Side-chain preferences of a nanobody against an Aha1-like domain

A site lined with aromatic rings and interspersed with acidic groups poses a double problem: a binder must cover nonpolar surface while finding partners for the polar groups it withdraws from water. The target here, the Activator of Hsp90 ATPase homologue 1/2-like C-terminal domain-containing protein from Stappiaceae, presented such a mixture across its helices, strands and loops. All structures and outcomes below came from computation, and none was measured experimentally.

Target sequence: MSAVQIDLAKECQAPAEHLWDILVSPRLWWGEGVVLDPVSGGRFFEPWKDAAGEHHTHGRVLEIQAPNFLLLKWWDEGWSFETEVSFQISALKAGSHIRLVHSGWQAAPEAEQRDLIAAHRQGWSYHLENLVTFAGKN

Starting nanobody sequence: QWQLVESGGGLVQAGGSLRLSCTASGFTVSDYIIGWYRQTAGNEREWVAFIDQRGSTNYADSVKGRFTISRDNAKNTVYLQMNSLKPEDTAVYYCAAMPVLHLYRKHWGQGTPVTVSS

Computed backbone of the complex, before any changes:
Amino acid sequence: MSAVQIDLAKECQAPAEHLWDILVSPRLWWGEGVVLDPVSGGRFFEPWKDAAGEHHTHGRVLEIQAPNFLLLKWWDEGWSFETEVSFQISALKAGSHIRLVHSGWQAAPEAEQRDLIAAHRQGWSYHLENLVTFAGKN
Amino acid sequence: QWQLVESGGGLVQAGGSLRLSCTASGFTVSDYIIGWYRQTAGNEREWVAFIDQRGSTNYADSVKGRFTISRDNAKNTVYLQMNSLKPEDTAVYYCAAMPVLHLYRKHWGQGTPVTVSS
Repeated sequence: MSAVQIDLAKECQAPAEHLWDILVSPRLWWGEGVVLDPVSGGRFFEPWKDAAGEHHTHGRVLEIQAPNFLLLKWWDEGWSFETEVSFQISALKAGSHIRLVHSGWQAAPEAEQRDLIAAHRQGWSYHLENLVTFAGKN
Repeated sequence: QWQLVESGGGLVQAGGSLRLSCTASGFTVSDYIIGWYRQTAGNEREWVAFIDQRGSTNYADSVKGRFTISRDNAKNTVYLQMNSLKPEDTAVYYCAAMPVLHLYRKHWGQGTPVTVSS
């Protein structure tokens, strides 16, 4: 059985509506140049750099139901395929819960899938922790 | 030109300590996730430790409590303090710089060998 999707969850000390507000403001928890227009058809954009230079990740809001659900089409520049990322927020007695699913990796070249999934799982785990920590303290 | 240069490897008796250094040029280490990996012959590189932009650290279970990753921003250098070394820690140690979320886009150093004798 292979992990063909990324499926992560975290609890947050902040109420669901506050966690949502932070989620859709990625400049606050992800990075200064990261853009999300939180409406259906809205744009996601992340600039990033490695040794080869500057790169871009793009997305498109496919579905949004504030303050509970966000679904993005998601792709890096140069990919021949697209993926999907969803965020589901629910209230808890104290605080909130967020689940992130990144799927569609079967469209990637088979030889690259394992490494792409593993790298994005690790990166999302890092980002999700930053999100819930920032929202809980701010 | 991005460069990462590892140093500090060598031969050490089991139970001993070594401190590895990873010095960067061409970029600022505190803007990236910096990781240590290790590799034995015939195997894939194995993750050992990460330090992120905020200075948070994570470790592989096999090294927790024995290894410590740290960063000196003034020297643009990341360290791996390796204590209580075991023969199974013998490997070539590499550092890597990775953009957050894009960890598959690793930039590697050339490695520093560590041998732990029993």

Numbering ran sequentially along each chain and followed no antibody scheme. In the starting model, binder CDR3 lay between the target's helical residues 116 to 127 and the strand bearing E46 and W48, while CDR2 met target Q122, Y126 and N130. Each step mutated the best design so far, called the parent, and was compared with it.

The first step was Y104K+R105S in CDR3. Binder Y104 had hydrogen-bonded to target D76 and rested against L116, A119 and H120, while binder R105 had lain on target W48 and formed a salt bridge with D50. The pair was predicted to be damaging and was dropped. No reliable binding geometry emerged. The loss of partners for both carboxylates was a plausible cause, but neither mutation could be singled out.

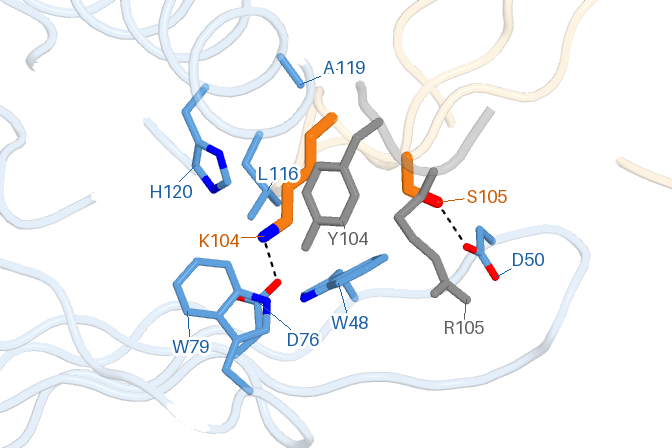
Y104K+R105S is shown with old side chains in gray, new ones in orange, and target residues including W48, D50, D76 and H120 in blue. The close-ups each come from a single predicted structure, whose polar contacts are dashed; the text follows the consensus of the predictions, so the two can differ.

H102W enlarged a CDR3 histidine that had hydrogen-bonded to target E46 and W48 and leaned against the latter. It was predicted to be severely damaging, and the parent stood. The variant could not be placed with confidence. An indole is bulkier than an imidazole and lacks its acceptor nitrogen, so either size or polarity could have been responsible.

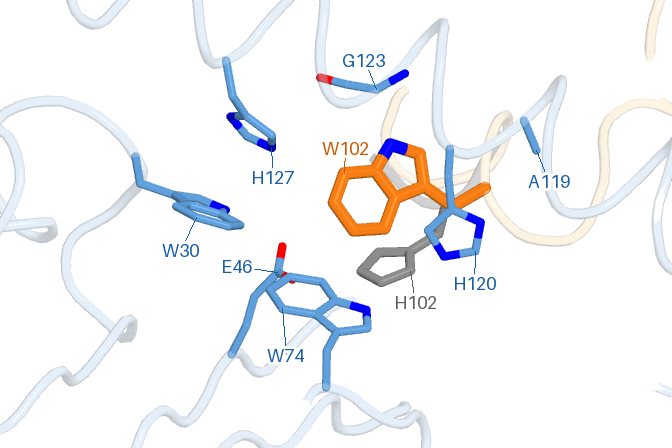
H102W is shown with target residues including W30, E46, W74 and H127.

H102V replaced the same partner of target E46 and W48 with a small aliphatic residue. This too was predicted to be severely damaging, and it likewise gave no dependable complex. With both larger and smaller replacements rejected, histidine's particular shape and hydrogen bonding seemed more important than volume alone.

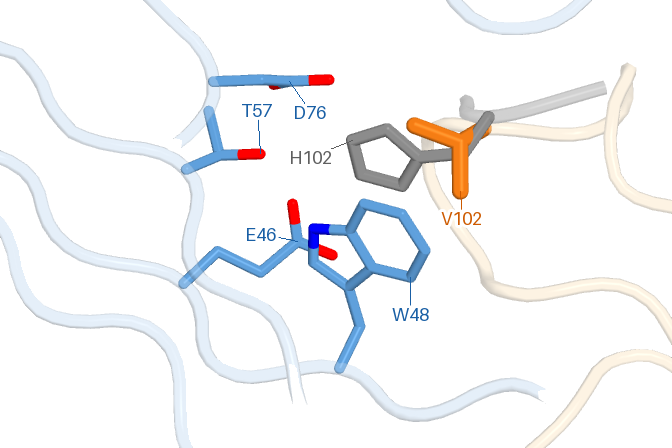
H102V is shown with target E46, W48, T57 and D76.

The next step, L101Y+L103I, changed the flanking CDR3 leucines. Binder L101 had occupied a pocket formed by target W30, W74, H120, G123, W124 and H127, and binder L103 had touched target A119 and Q122. The combination was set aside as one predicted to be damaging. Its binding mode was uncertain. A rigid phenol may have fitted the pocket poorly, although the altered branching of isoleucine could also have contributed.

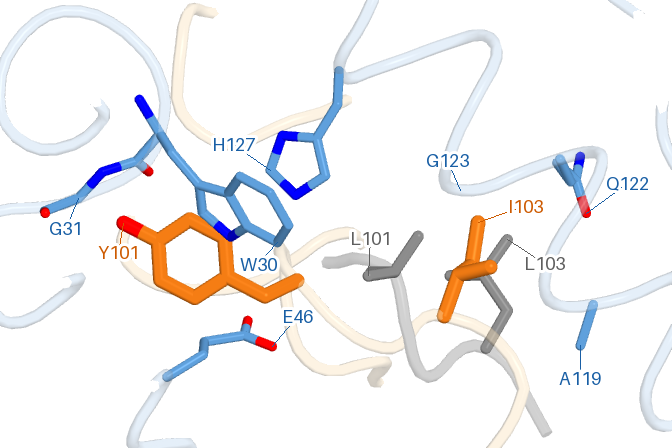
L101Y+L103I is laid onto the parent's pose, near target residues including W30, A119, Q122 and H127.

In CDR2, Q53P replaced a glutamine that had only grazed target Y126. The mutation was predicted to be strongly advantageous, and the variant became the parent. Binder P53 now packed against that tyrosine. Proline rings sit well on aromatic faces, and the restricted backbone may also have steadied the loop.

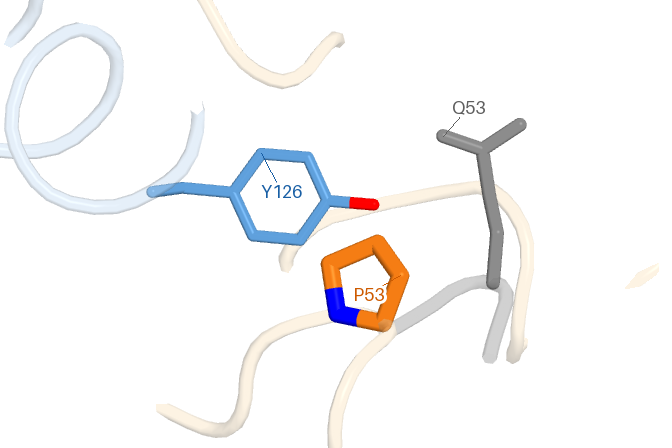
Q53P is shown beside target Y126.

Y32G+F50H altered CDR1 and CDR2 together. Binder Y32 had hydrogen-bonded to the backbone of target K49, and binder F50 had lain against target Q122. Predicted to be highly damaging, the pair was discarded. No trustworthy complex was available to explain why. A lost hydrogen bond, a more flexible CDR1 and a more polar ring at binder position 50 were all possible causes.

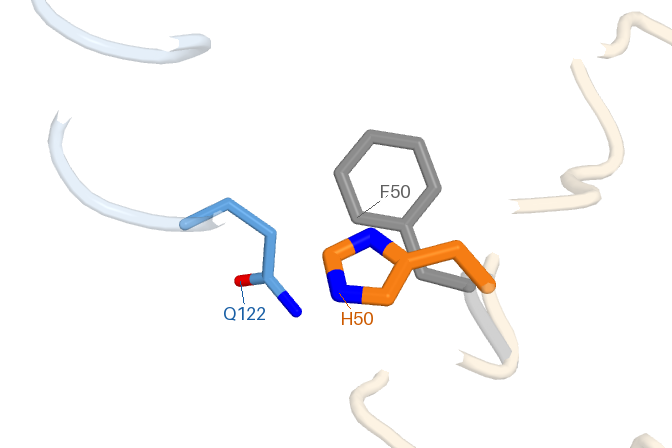
F50H is laid onto the parent's pose beside target Q122.

F50T then changed only the phenylalanine next to target Q122. It was predicted to be tolerated, with no clear gain, so the parent was kept. Threonine scarcely reached the glutamine, suggesting that this packing was dispensable. Suspicion for the preceding result therefore shifted toward Y32G, although histidine might have carried a cost that threonine did not.

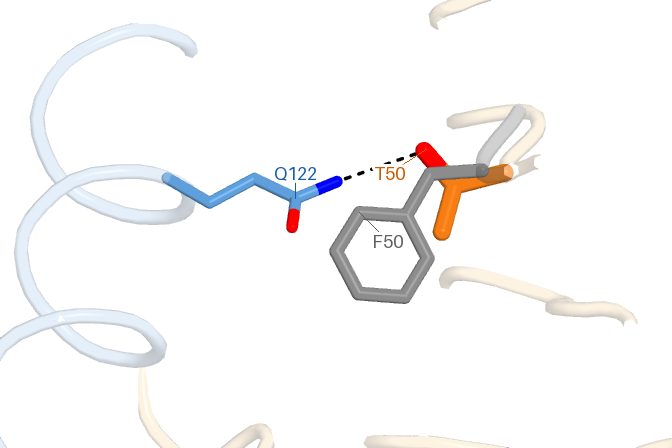
F50T is shown beside target Q122.

P53Y exchanged the proline resting on target Y126 for an aromatic residue. The exchange was predicted to be strongly damaging, and proline stayed. Modelling produced no convincing arrangement of the two chains. Since both glutamine and tyrosine ranked far below proline, the position appeared to favor a compact ring or a constrained backbone.

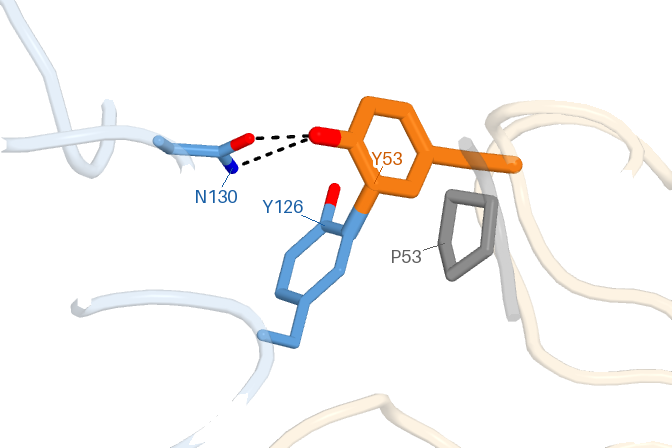
P53Y is shown with target Y126 and N130.

D52N+P99A neutralized a CDR2 aspartate touching target Y126 and replaced a CDR3 proline touching target W48. Together they were predicted to be tolerated, leaving the parent unchanged. Both new residues kept those contacts, and binder R54 gained packing against target N130. Neither the charge nor the proline ring seemed essential, though opposing effects could have cancelled.

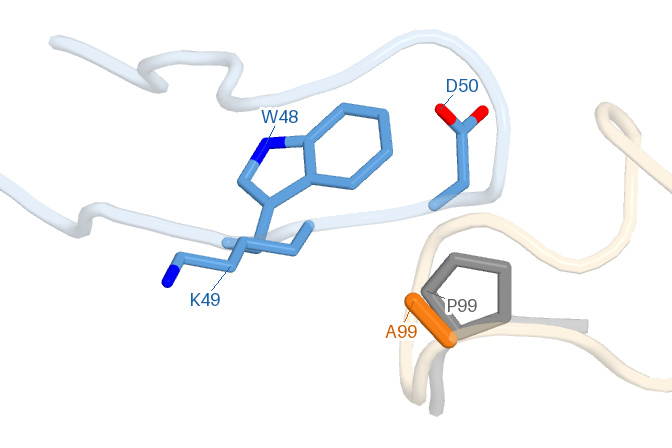
P99A is shown with target W48, K49 and D50.

Y104V removed the CDR3 phenol that, in this parent, hydrogen-bonded to target D76 and contacted L116 and H120. Valine was predicted to be tolerated but was not carried forward. It lay against target D115 and L116, perhaps compensating for the lost contacts. The hydrogen bond thus appeared optional, and the damage in the first step more likely arose from introducing lysine or losing binder R105.

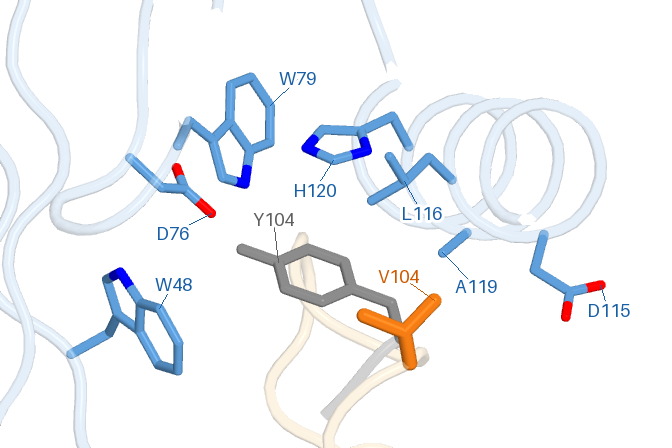
Y104V is shown with target residues including D76, D115, L116 and H120.

D52V+L101I placed branched aliphatic residues where the binder's aspartate had met target Y126 and its leucine had filled the aromatic pocket. The step was predicted to be damaging and was not retained. Valine kept the tyrosine contact, and binder H102 gained packing on target E46. Isoleucine, however, reached only target G123, W124 and H127, losing W30, W74 and H120. Branching close to the backbone probably left part of the pocket unfilled.

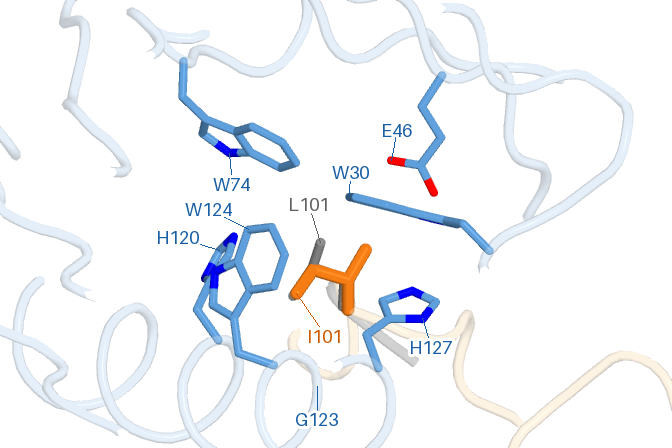
L101I is shown among target residues including W30, W74, H120, W124 and H127.

P99A+L101M changed the proline on target W48 together with the same pocket leucine. This pair was predicted to be advantageous and gave the new parent. Binder A99 still touched target W48 and binder M101 kept all of leucine's pocket partners, while binder H102 lost its hydrogen bond to target E46. These contacts did not explain the gain. Flexible methionine may have fitted the rings more closely, but neither mutation was tested alone.

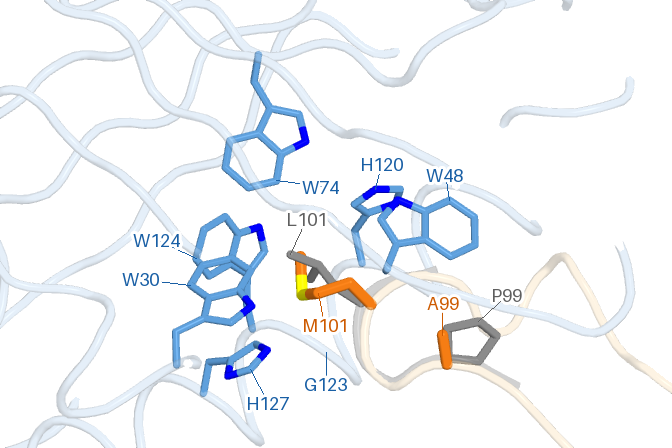
P99A+L101M is shown with target residues including W30, W48, W74 and W124.

L103A shortened the CDR3 leucine lying on target A119 and Q122. The truncation was predicted to be advantageous and was carried forward. Alanine kept only the contact with target A119, but binder I33 now reached target Q122, and binder H102 packed against target E46 and recovered its hydrogen bond there. Less bulk against the helix may have let the surrounding residues settle closer.

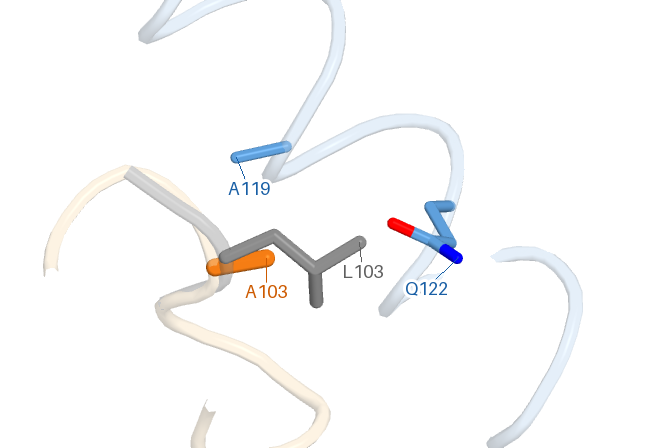
L103A is shown with target A119 and Q122.

A99Q put a longer, polar side chain in place of the CDR3 alanine on target W48. It was predicted to be tolerated without benefit, and alanine remained. Glutamine touched the same tryptophan, as proline and alanine had, suggesting that this contact made few chemical demands.

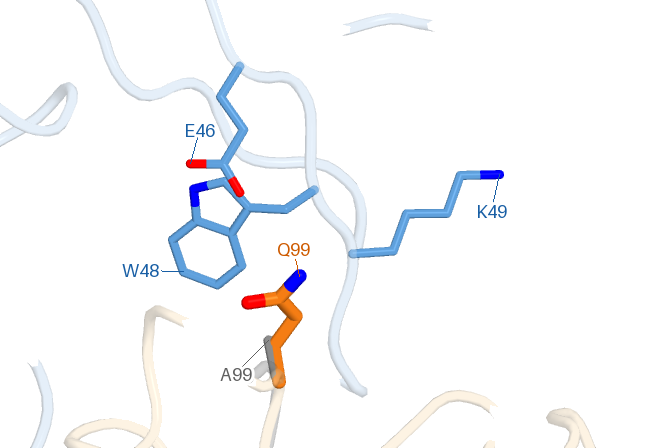
A99Q is shown with target E46, W48 and K49.

R54G removed a CDR2 side chain that had hydrogen-bonded to target N130 and the backbone of Y126, and had packed along target Y126 and E129. Its removal was predicted to be tolerated, and the parent was retained. Glycine made only marginal contact with the tyrosine. The arginine's interactions may have done little more than repay the cost of desolvating and ordering it.

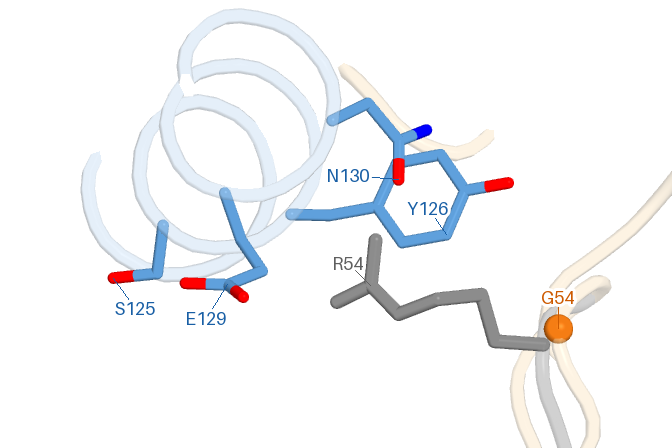
R54G is shown with target S125, Y126, E129 and N130.

D52V, on its own, replaced the CDR2 aspartate beside target Y126. Predicted to be tolerated, it did not displace the parent. Valine preserved that contact, although binder R54 lost its bond to the target Y126 backbone and its packing on E129, and binder A99 left target W48. This neutrality, albeit in a later parent, pointed to L101I as the likelier source of damage in D52V+L101I.

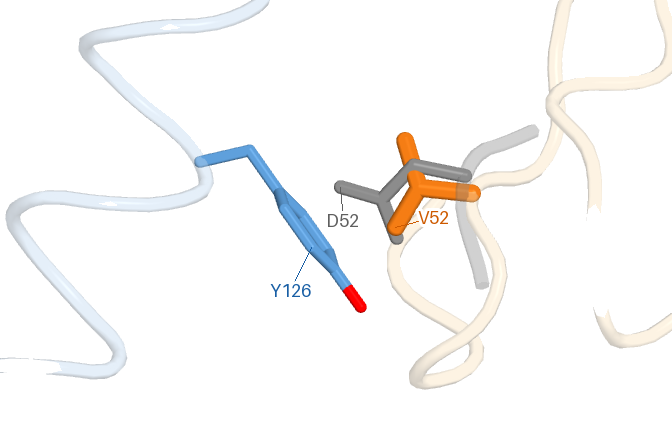
D52V is shown beside target Y126.

The best design of the series carried Q53P+P99A+L101M+L103A. It ranked far above the start, and its interface was modelled with confidence.

Final nanobody sequence: QWQLVESGGGLVQAGGSLRLSCTASGFTVSDYIIGWYRQTAGNEREWVAFIDPRGSTNYADSVKGRFTISRDNAKNTVYLQMNSLKPEDTAVYYCAAMAVMHAYRKHWGQGTPVTVSS

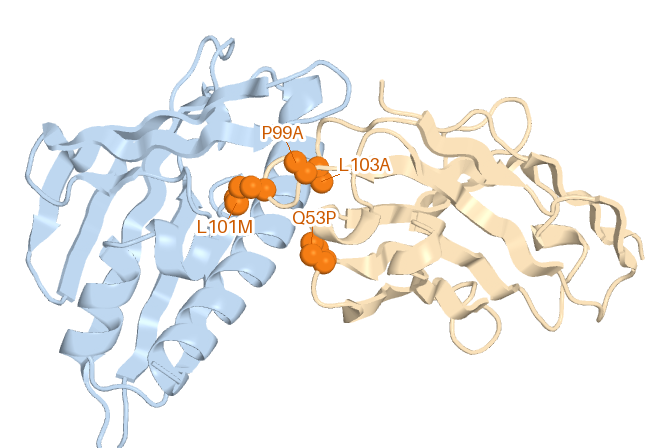
The final complex is shown with the target in pale blue, the binder in pale orange and the side chains of Q53P+P99A+L101M+L103A as orange spheres.

Overall, the predictions favored an interface built on binder positions 53, 101 and 102. They called for proline at 53 against target Y126, methionine or leucine at 101 to reach across the aromatic pocket, and histidine at 102 to hydrogen-bond with target E46 and W48. At binder position 103, facing the helix, alanine was preferred to leucine. Binder Y32 and R105, partners of the target K49 backbone and D50, seemed prudent to keep, although each was changed only in a pair.

Binder positions 50, 52, 54, 99 and 104 each accepted a quite different side chain, so a modelled contact did not by itself mark a residue as important. The predictions argued most clearly against tryptophan or valine at binder position 102 and tyrosine or glutamine at 53. On the weaker evidence of paired mutations, they also disfavored tyrosine or isoleucine at 101, along with Y32G+F50H and Y104K+R105S.